Designing an antibody Fv against a DUF86 domain-containing protein

The target was a DUF86 domain-containing protein from Euryarchaeota: MREYRLFLADIVEAIDEIEDFTSGMDFTEFLNDRKTQKAVVKNIEIIGEAAKNVPDEIKASYPDIPWRVIVGMRDRLAHGYFGIDYVIVWDVVGNRLIGLRDSIRAILVEID

The starting antibody Fv was: VH: QVQLQESGPGLVKPSQTLSLTCSFSGFSLSPDEYEDGWIRQPSGKGLEWLAYINYLGRKRYNPSLKSRLTISKDTSKNQVSLKITSVTAADTAVYFCARGLIAFFSYWGQGTLVTVSS VL: DIQMTQSTSSLSASVGDRVTITCRASQRSRQFVAWYQQKPGKAVKLLIYYAFVLESGVPSRFSGSGSGTDYTLTISSLQQEDFATYFCQQDYRGVFTFGQGTKLEIK

Co-folded model of the target and the binder:
């Protein structure tokens, strides 16, 4: 459905903002920047919320994207599985979002 | 009790495909929440990363070996597999599987020796 | 070409010594660096991740530091069980690279 396009676009925009906010930072700098920490966490919440609103039919068409894990990304940060929430946040920033953004952009191109 | 168990052929002839499987048990989270990888170590040598599959499903390979490697994950069986095509004696090594919640591996198997020999 | 270089292949030390092992990344890593310990007959053990964060269950005598391209693992007071081979690892945009390893031996 065309309405779900907006949720996919929200995911891409949130990833773009996270990259803008953290550009050039290392982990030490991130840990010492409370404003950036909060902005990044908020955008990760937006990604999860937007993914939650993507219809199950669309998710089934793209099974290589781990939609359930993306939807639960906010909860993963809040639970402190590793005892360090900012470790998980930094891992998302450095290792997870570029691949997700590329996959979501490919969907947007396909449906436009 | 967390366990990782590598399973492999032991001996492989040159030019054949090496197939490895790692079985996981005792982990508290769903298999699709973990990242899994393969690392090898030739006798008397260092660690060489081969491949990983992250929790978002993205696969990454050692660039020098990429054309020969395939990683796959079966979440229903809680297994990760690696294939290496066209093996030579240079592929003789101990092969480790490893697992983590972030891009570094908290849990390693004990390794399985694979020898490539005629 | 992504590389992690441990220029020292072996290091001799005595129990009680302070030991530093160094690793250099060919690319700025933004502190996506880990340190592992390998002993014969035992599973590889993660010690440090993100340059300085201590893995759960690892003794506090282990520490990591560094930024940019230069990273170090420090053992503040060497114990008998610390004689092992130590590897650094970088994650650069999903490509993992291990250093060559530094074998820590009894003097």

The site was mostly helical. On the target, it included an acidic stretch around Asp26 and Glu29, the hydrophobic side chains of Phe27, Val87 and Trp90, and the basic residues Arg68, Arg76 and Arg96.

I'll mark antibody residues HC for heavy chain and LC for light chain, numbered sequentially along each chain. Every structure and binding change here was predicted by computation, and none was measured. Each design was made from, and compared with, the best so far, which I'll call the current lead. At first that was the starting Fv, which could not be placed reliably on the target.

1. HC Tyr55→Glu + HC Ile102→Glu was predicted to lower affinity. The mutations put negative charges in place of an aromatic ring in CDR-H2 and a hydrophobic side chain in CDR-H3. Neither this design nor the start had a dependable binding geometry, so contacts could not explain the difference.

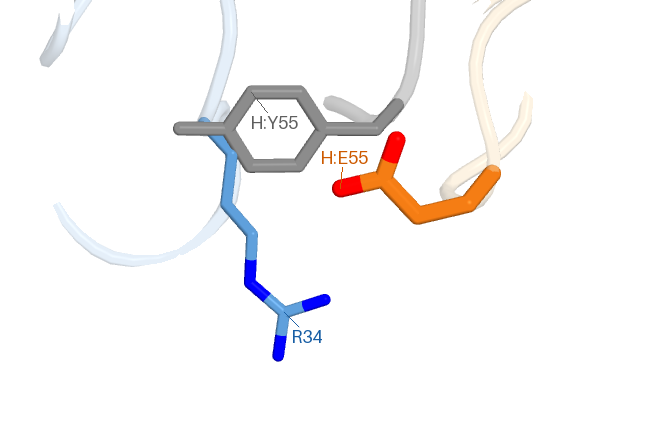
HC Tyr55→Glu near target Arg34, with the old binder laid onto the new pose, the old side chain gray, the new one orange and the target's residue blue. Dashes in these pictures mark polar contacts in a single prediction; the text follows the consensus of the predictions, so the two can differ.

2. The HC Leu101→Lys design showed improved predicted binding and became the current lead. The Fv now settled into a defined position, with the backbone of this CDR-H3 lysine hydrogen-bonded to target Arg76 and Arg96. A polar residue may have suited those surroundings better than leucine, although backbone bonds alone did not explain the preference.

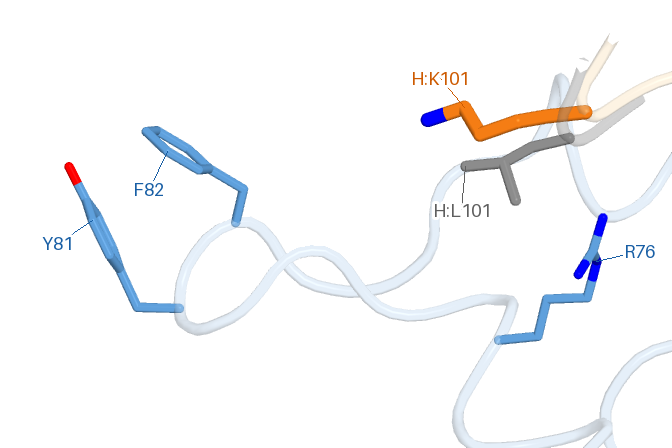
HC Leu101→Lys with target Arg76, Tyr81 and Phe82.

3. If I had to sum up the prediction for HC Ala103→His + LC Gln31→Tyr, it'd be "far worse." In the current lead, HC Ala103 in CDR-H3 lay against target Asn95 and bonded through its backbone to target Asp91. LC Gln31, in CDR-L1, rested on target Asp26 and hydrogen-bonded to target Thr28 and the Phe27 and Thr28 backbone. The new design had no reliable placement. Either larger ring might have crowded the interface.

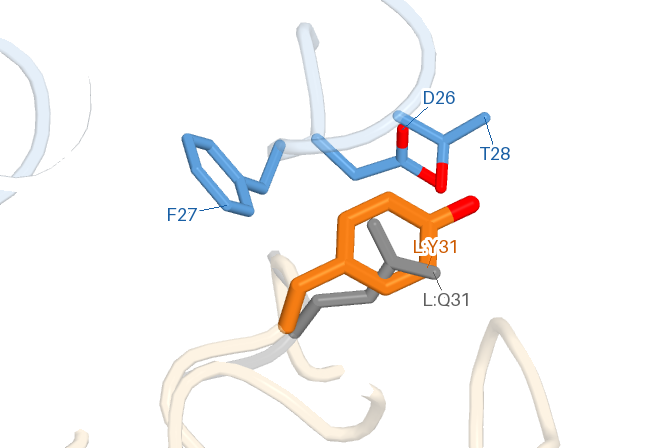
LC Gln31→Tyr laid onto the earlier design's pose, with target Asp26, Phe27 and Thr28.

4. HC Asp32→Glu + LC Gln31→Leu went down as probably a much worse binder, with no trustworthy modelled complex. HC Asp32, in CDR-H1, had formed a salt bridge with target Arg68, and glutamate kept that charge but lengthened its reach. Leucine could not reproduce glutamine's side-chain hydrogen bonds. Because the mutations came together, I couldn't assign the loss to either.

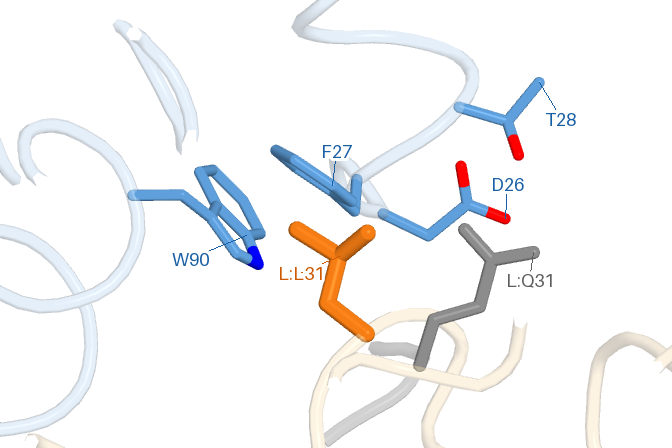
LC Gln31→Leu laid onto the earlier design's pose, with target Asp26, Phe27, Thr28 and Trp90.

5. With LC Gln31→Thr + LC Asp91→Leu, the predicted interaction suffered badly. Threonine shortened the side chain facing target Asp26 through Thr28, while leucine replaced a CDR-L3 aspartate that had only grazed target Asn95. The Fv's position became uncertain, leaving no new contacts to interpret.

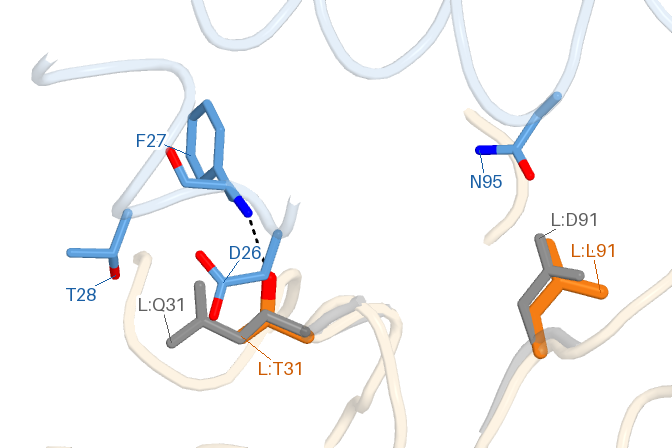
LC Gln31→Thr + LC Asp91→Leu with target Asp26, Phe27, Thr28 and Asn95.

6. Versus the current lead, HC Tyr52→Trp + LC Gln31→His was predicted to bind far worse. HC Tyr52, in CDR-H2, had just brushed target Arg96. Tryptophan may have been too bulky there, or histidine may have fitted poorly beside target Thr28. Without a credible bound structure, both explanations stayed open.

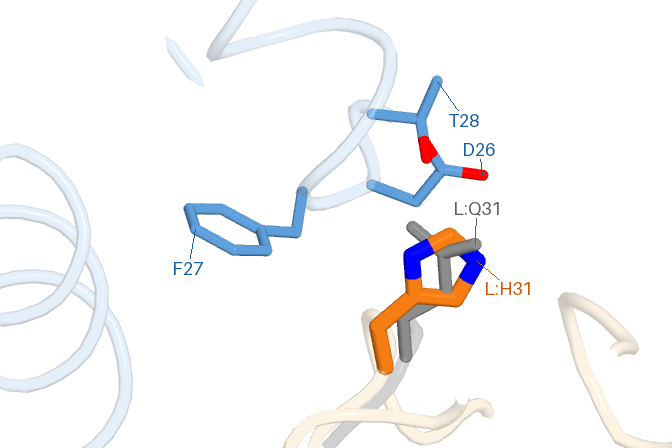
LC Gln31→His with target Asp26, Phe27 and Thr28.

7. LC Phe32→Leu was computed to lower affinity sharply. This CDR-L1 phenylalanine had lain against target Trp90 and Gly94, and with leucine the Fv could no longer be placed with confidence. Glycine leaves a helix surface exposed, so I inferred that a flat ring covered this patch better than a branched side chain.

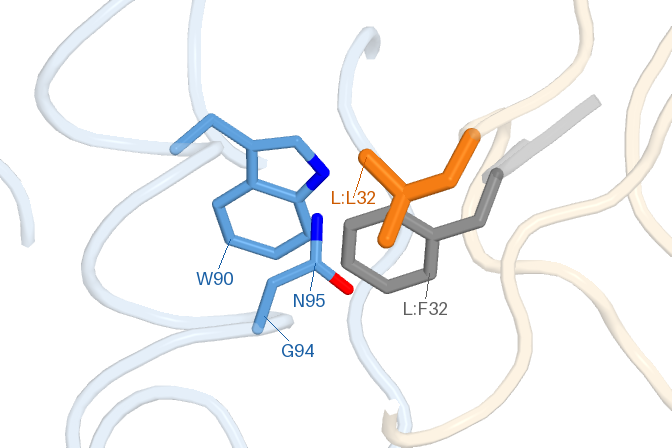
LC Phe32→Leu with target Trp90, Gly94 and Asn95.

8. The HC Glu35→Asp + LC Asp91→Val design showed greatly improved predicted binding, and both mutations were carried forward. HC Glu35, in CDR-H1, had formed a salt bridge with target Arg96 but sat close to the like charge of target Asp91. The shorter aspartate kept the bridge without that close approach, plausibly easing repulsion. LC Val91 removed a charge and still only skimmed target Asn95. Elsewhere, LC Arg28 gained a salt bridge with target Glu29, and LC Tyr50 traded its earlier contacts with target Asp91 for hydrogen bonds to the target backbone at Val87 and Asp91. Neither mutation was tested alone.

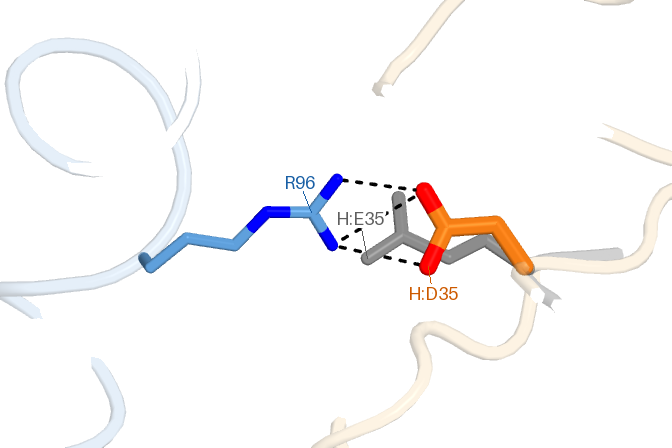
HC Glu35→Asp with target Arg96.

9. For HC Tyr55→Trp + LC Phe32→Leu, the prediction in brief was "much worse." Tryptophan kept tyrosine's packing against target Val69, Arg76 and Arg96, and also reached Met73 and Val92. Leucine, however, gave up the snug fit on target Trp90 and Gly94 for glancing contact with Trp90 and Asn95. Given design 7, the leucine could have accounted for the loss, leaving tryptophan's effect unresolved.

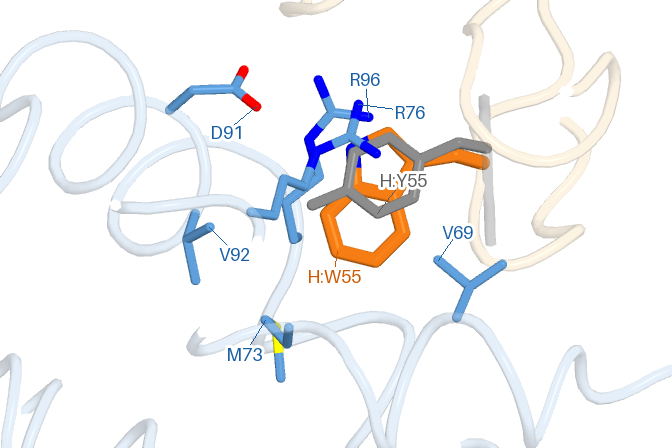
HC Tyr55→Trp with target Val69, Met73, Arg76, Asp91, Val92 and Arg96.

10. LC Phe32→Tyr came out as probably a neutral change in predicted binding, and the current lead stayed. Tyrosine preserved the ring packing on target Trp90 and Gly94 and added hydrogen bonds to both. These brought no clear gain, perhaps because a hydroxyl must give up bonds to water to make them.

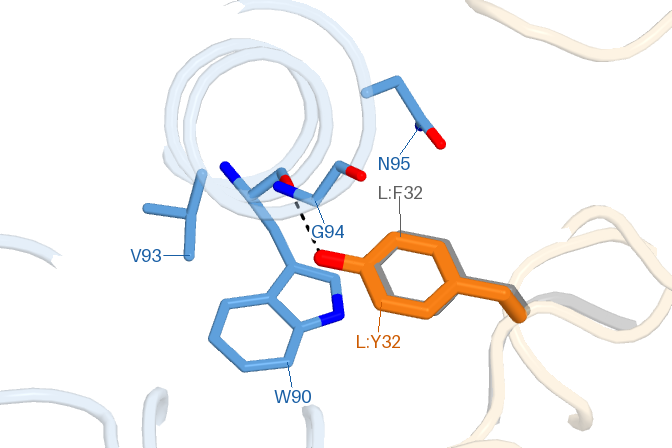
LC Phe32→Tyr with target Trp90, Val93, Gly94 and Asn95.

11. With LC Phe32→Leu alone, now on the lead from design 8, the modelled interaction suffered heavily. Close packing on target Trp90 and Gly94 again gave way to a light touch on Trp90 and Asn95. A new salt bridge from HC Arg58 to target Asp102 did not compensate. Set beside the tyrosine result, this argued that LC position 32 needed an aromatic ring.

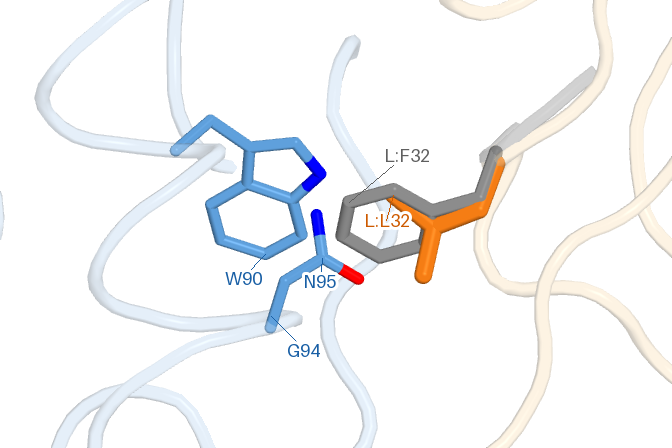
LC Phe32→Leu beside target Trp90, Gly94 and Asn95.

12. Against the current lead, HC Asp35→Ser + LC Phe96→Ile was expected to bind far more weakly. Serine lost the salt bridge to target Arg96, and HC Tyr52 lost its hydrogen bond to the same arginine. That seemed a likely cause. LC position 96, in CDR-L3, made no lasting target contact in either form, although its mutation might have disturbed the antibody's own packing.

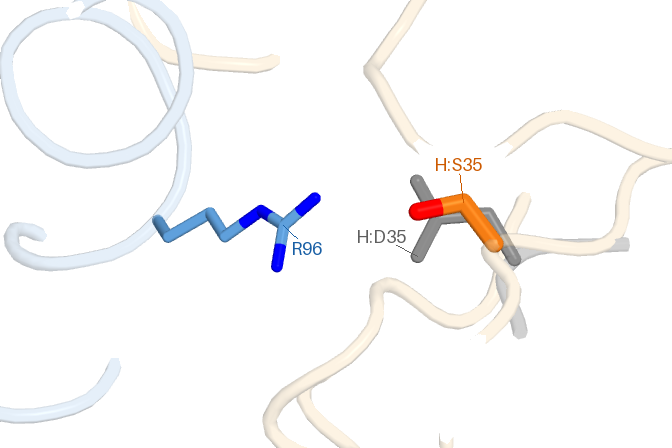
HC Asp35→Ser with target Arg96.

13. HC Tyr52→Phe + LC Phe52→Glu was predicted to be strongly affinity-lowering. Removing the tyrosine hydroxyl removed its hydrogen bond to target Arg96. In CDR-L2, glutamate exchanged packing on target Phe27 and Leu31 for a hydrogen bond to target Thr28, bringing negative charge to an already acidic stretch. LC Arg28 also lost its salt bridge with target Glu29. Either mutation could have been costly.

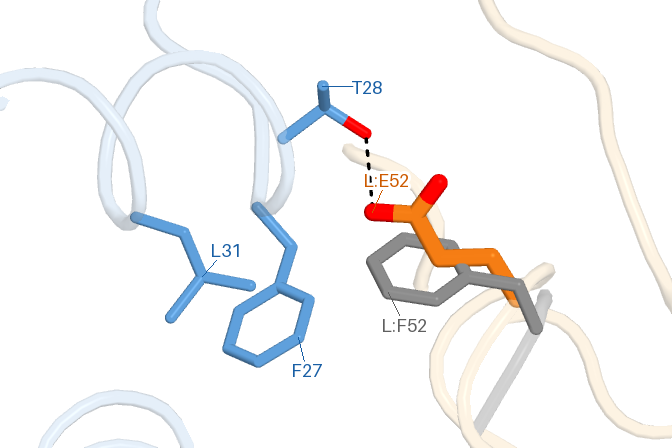
LC Phe52→Glu with target Phe27, Thr28 and Leu31.

14. The HC Ala103→Gln design showed reduced computed binding. The backbone hydrogen bond to target Asp91 survived, but the packing against target Asn95 disappeared, as did the bond from HC Tyr52 to target Arg96. My reading was that alanine fitted a small space and the longer glutamine shifted the surrounding interface.

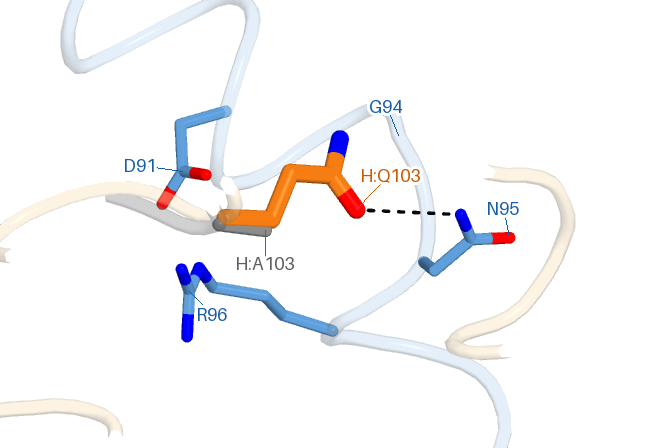
HC Ala103→Gln with target Asp91, Gly94, Asn95 and Arg96.

15. If I had to give the prediction for LC Gln31→Met in a word, it'd be "neutral," so the current lead stayed. Methionine lost glutamine's hydrogen bonds but lay along target Asp26, Phe27 and Thr28. Those bonds therefore seemed replaceable, at least in this lead, by packing from another long, flexible side chain. The earlier substitutions here had all come with a second mutation, so they could not establish a need for glutamine.

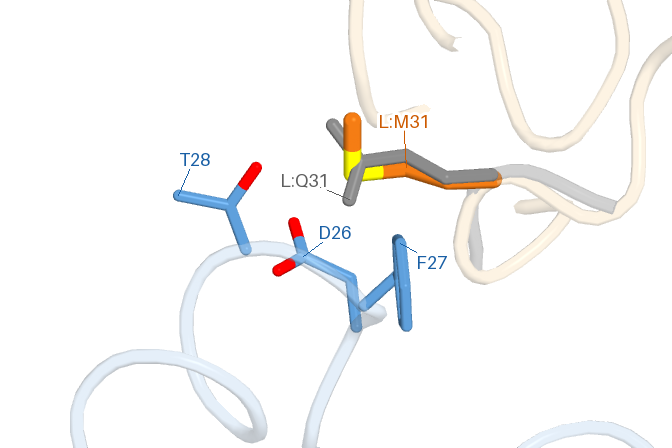
LC Gln31→Met with target Asp26, Phe27 and Thr28.

16. HC Gly57→Asn + HC Arg58→Ile was modelled as a better binder and became the current lead. In CDR-H2, glycine had made no persistent target contact, whereas asparagine hydrogen-bonded to the backbone of target Asp64. Isoleucine rested on target Gly99 as arginine had, while HC Leu56 lost contact with target Val69. The gain might have come from the new bond, from less positive charge near the target's arginines, or from both.

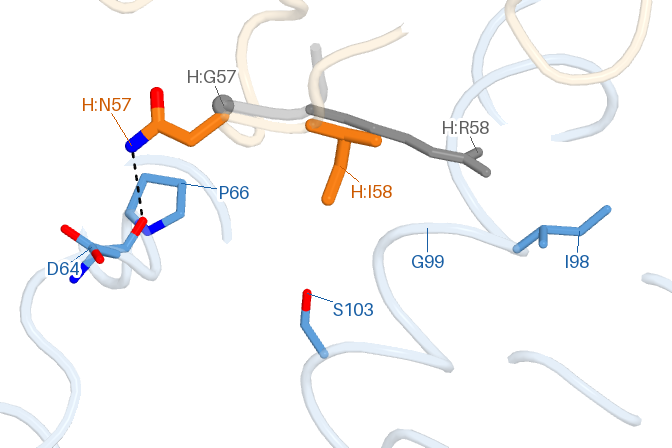
HC Gly57→Asn + HC Arg58→Ile with target Asp64, Pro66, Ile98, Gly99 and Ser103.

Design 16 was the best overall, with a confidently modelled interface and far better predicted binding than the start. It carried HC Glu35→Asp + HC Gly57→Asn + HC Arg58→Ile + HC Leu101→Lys + LC Asp91→Val.

Its sequence was: VH: QVQLQESGPGLVKPSQTLSLTCSFSGFSLSPDEYDDGWIRQPSGKGLEWLAYINYLNIKRYNPSLKSRLTISKDTSKNQVSLKITSVTAADTAVYFCARGKIAFFSYWGQGTLVTVSS VL: DIQMTQSTSSLSASVGDRVTITCRASQRSRQFVAWYQQKPGKAVKLLIYYAFVLESGVPSRFSGSGSGTDYTLTISSLQQEDFATYFCQQVYRGVFTFGQGTKLEIK

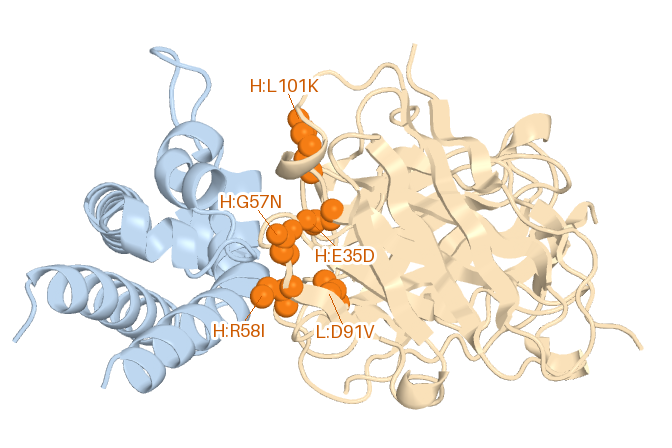
The whole final complex, with the target pale blue, the binder pale orange and the side chains that differ from the start as orange spheres.

So what did this target want from a binder? On the light chain, the predictions most clearly favored an aromatic ring at LC position 32, phenylalanine or tyrosine, over target Trp90 and Gly94. They accepted glutamine or methionine at LC position 31. The best design also kept hydrophobic LC Phe52 on target Phe27 and Leu31, and positive LC Arg28 against target Asp26 and Glu29, though neither was tested alone.

On the heavy chain, the predictions favored surrounding target Arg96 with a short acid at HC position 35, a tyrosine hydroxyl at HC 52 and a ring at HC 55, with HC Asp32 meeting target Arg68. That evidence came from paired mutations, as did the support for HC Asn57, HC Ile58 and LC Val91. Single mutations favored lysine over leucine at HC 101 and small alanine over glutamine at HC 103.

The predictions argued against losing the ring on target Trp90, crowding target Asn95 and, more tentatively, removing the partners of target Arg96 or bringing acids close to the target's own. Extra hydrogen bonds alone did not guarantee better predicted binding.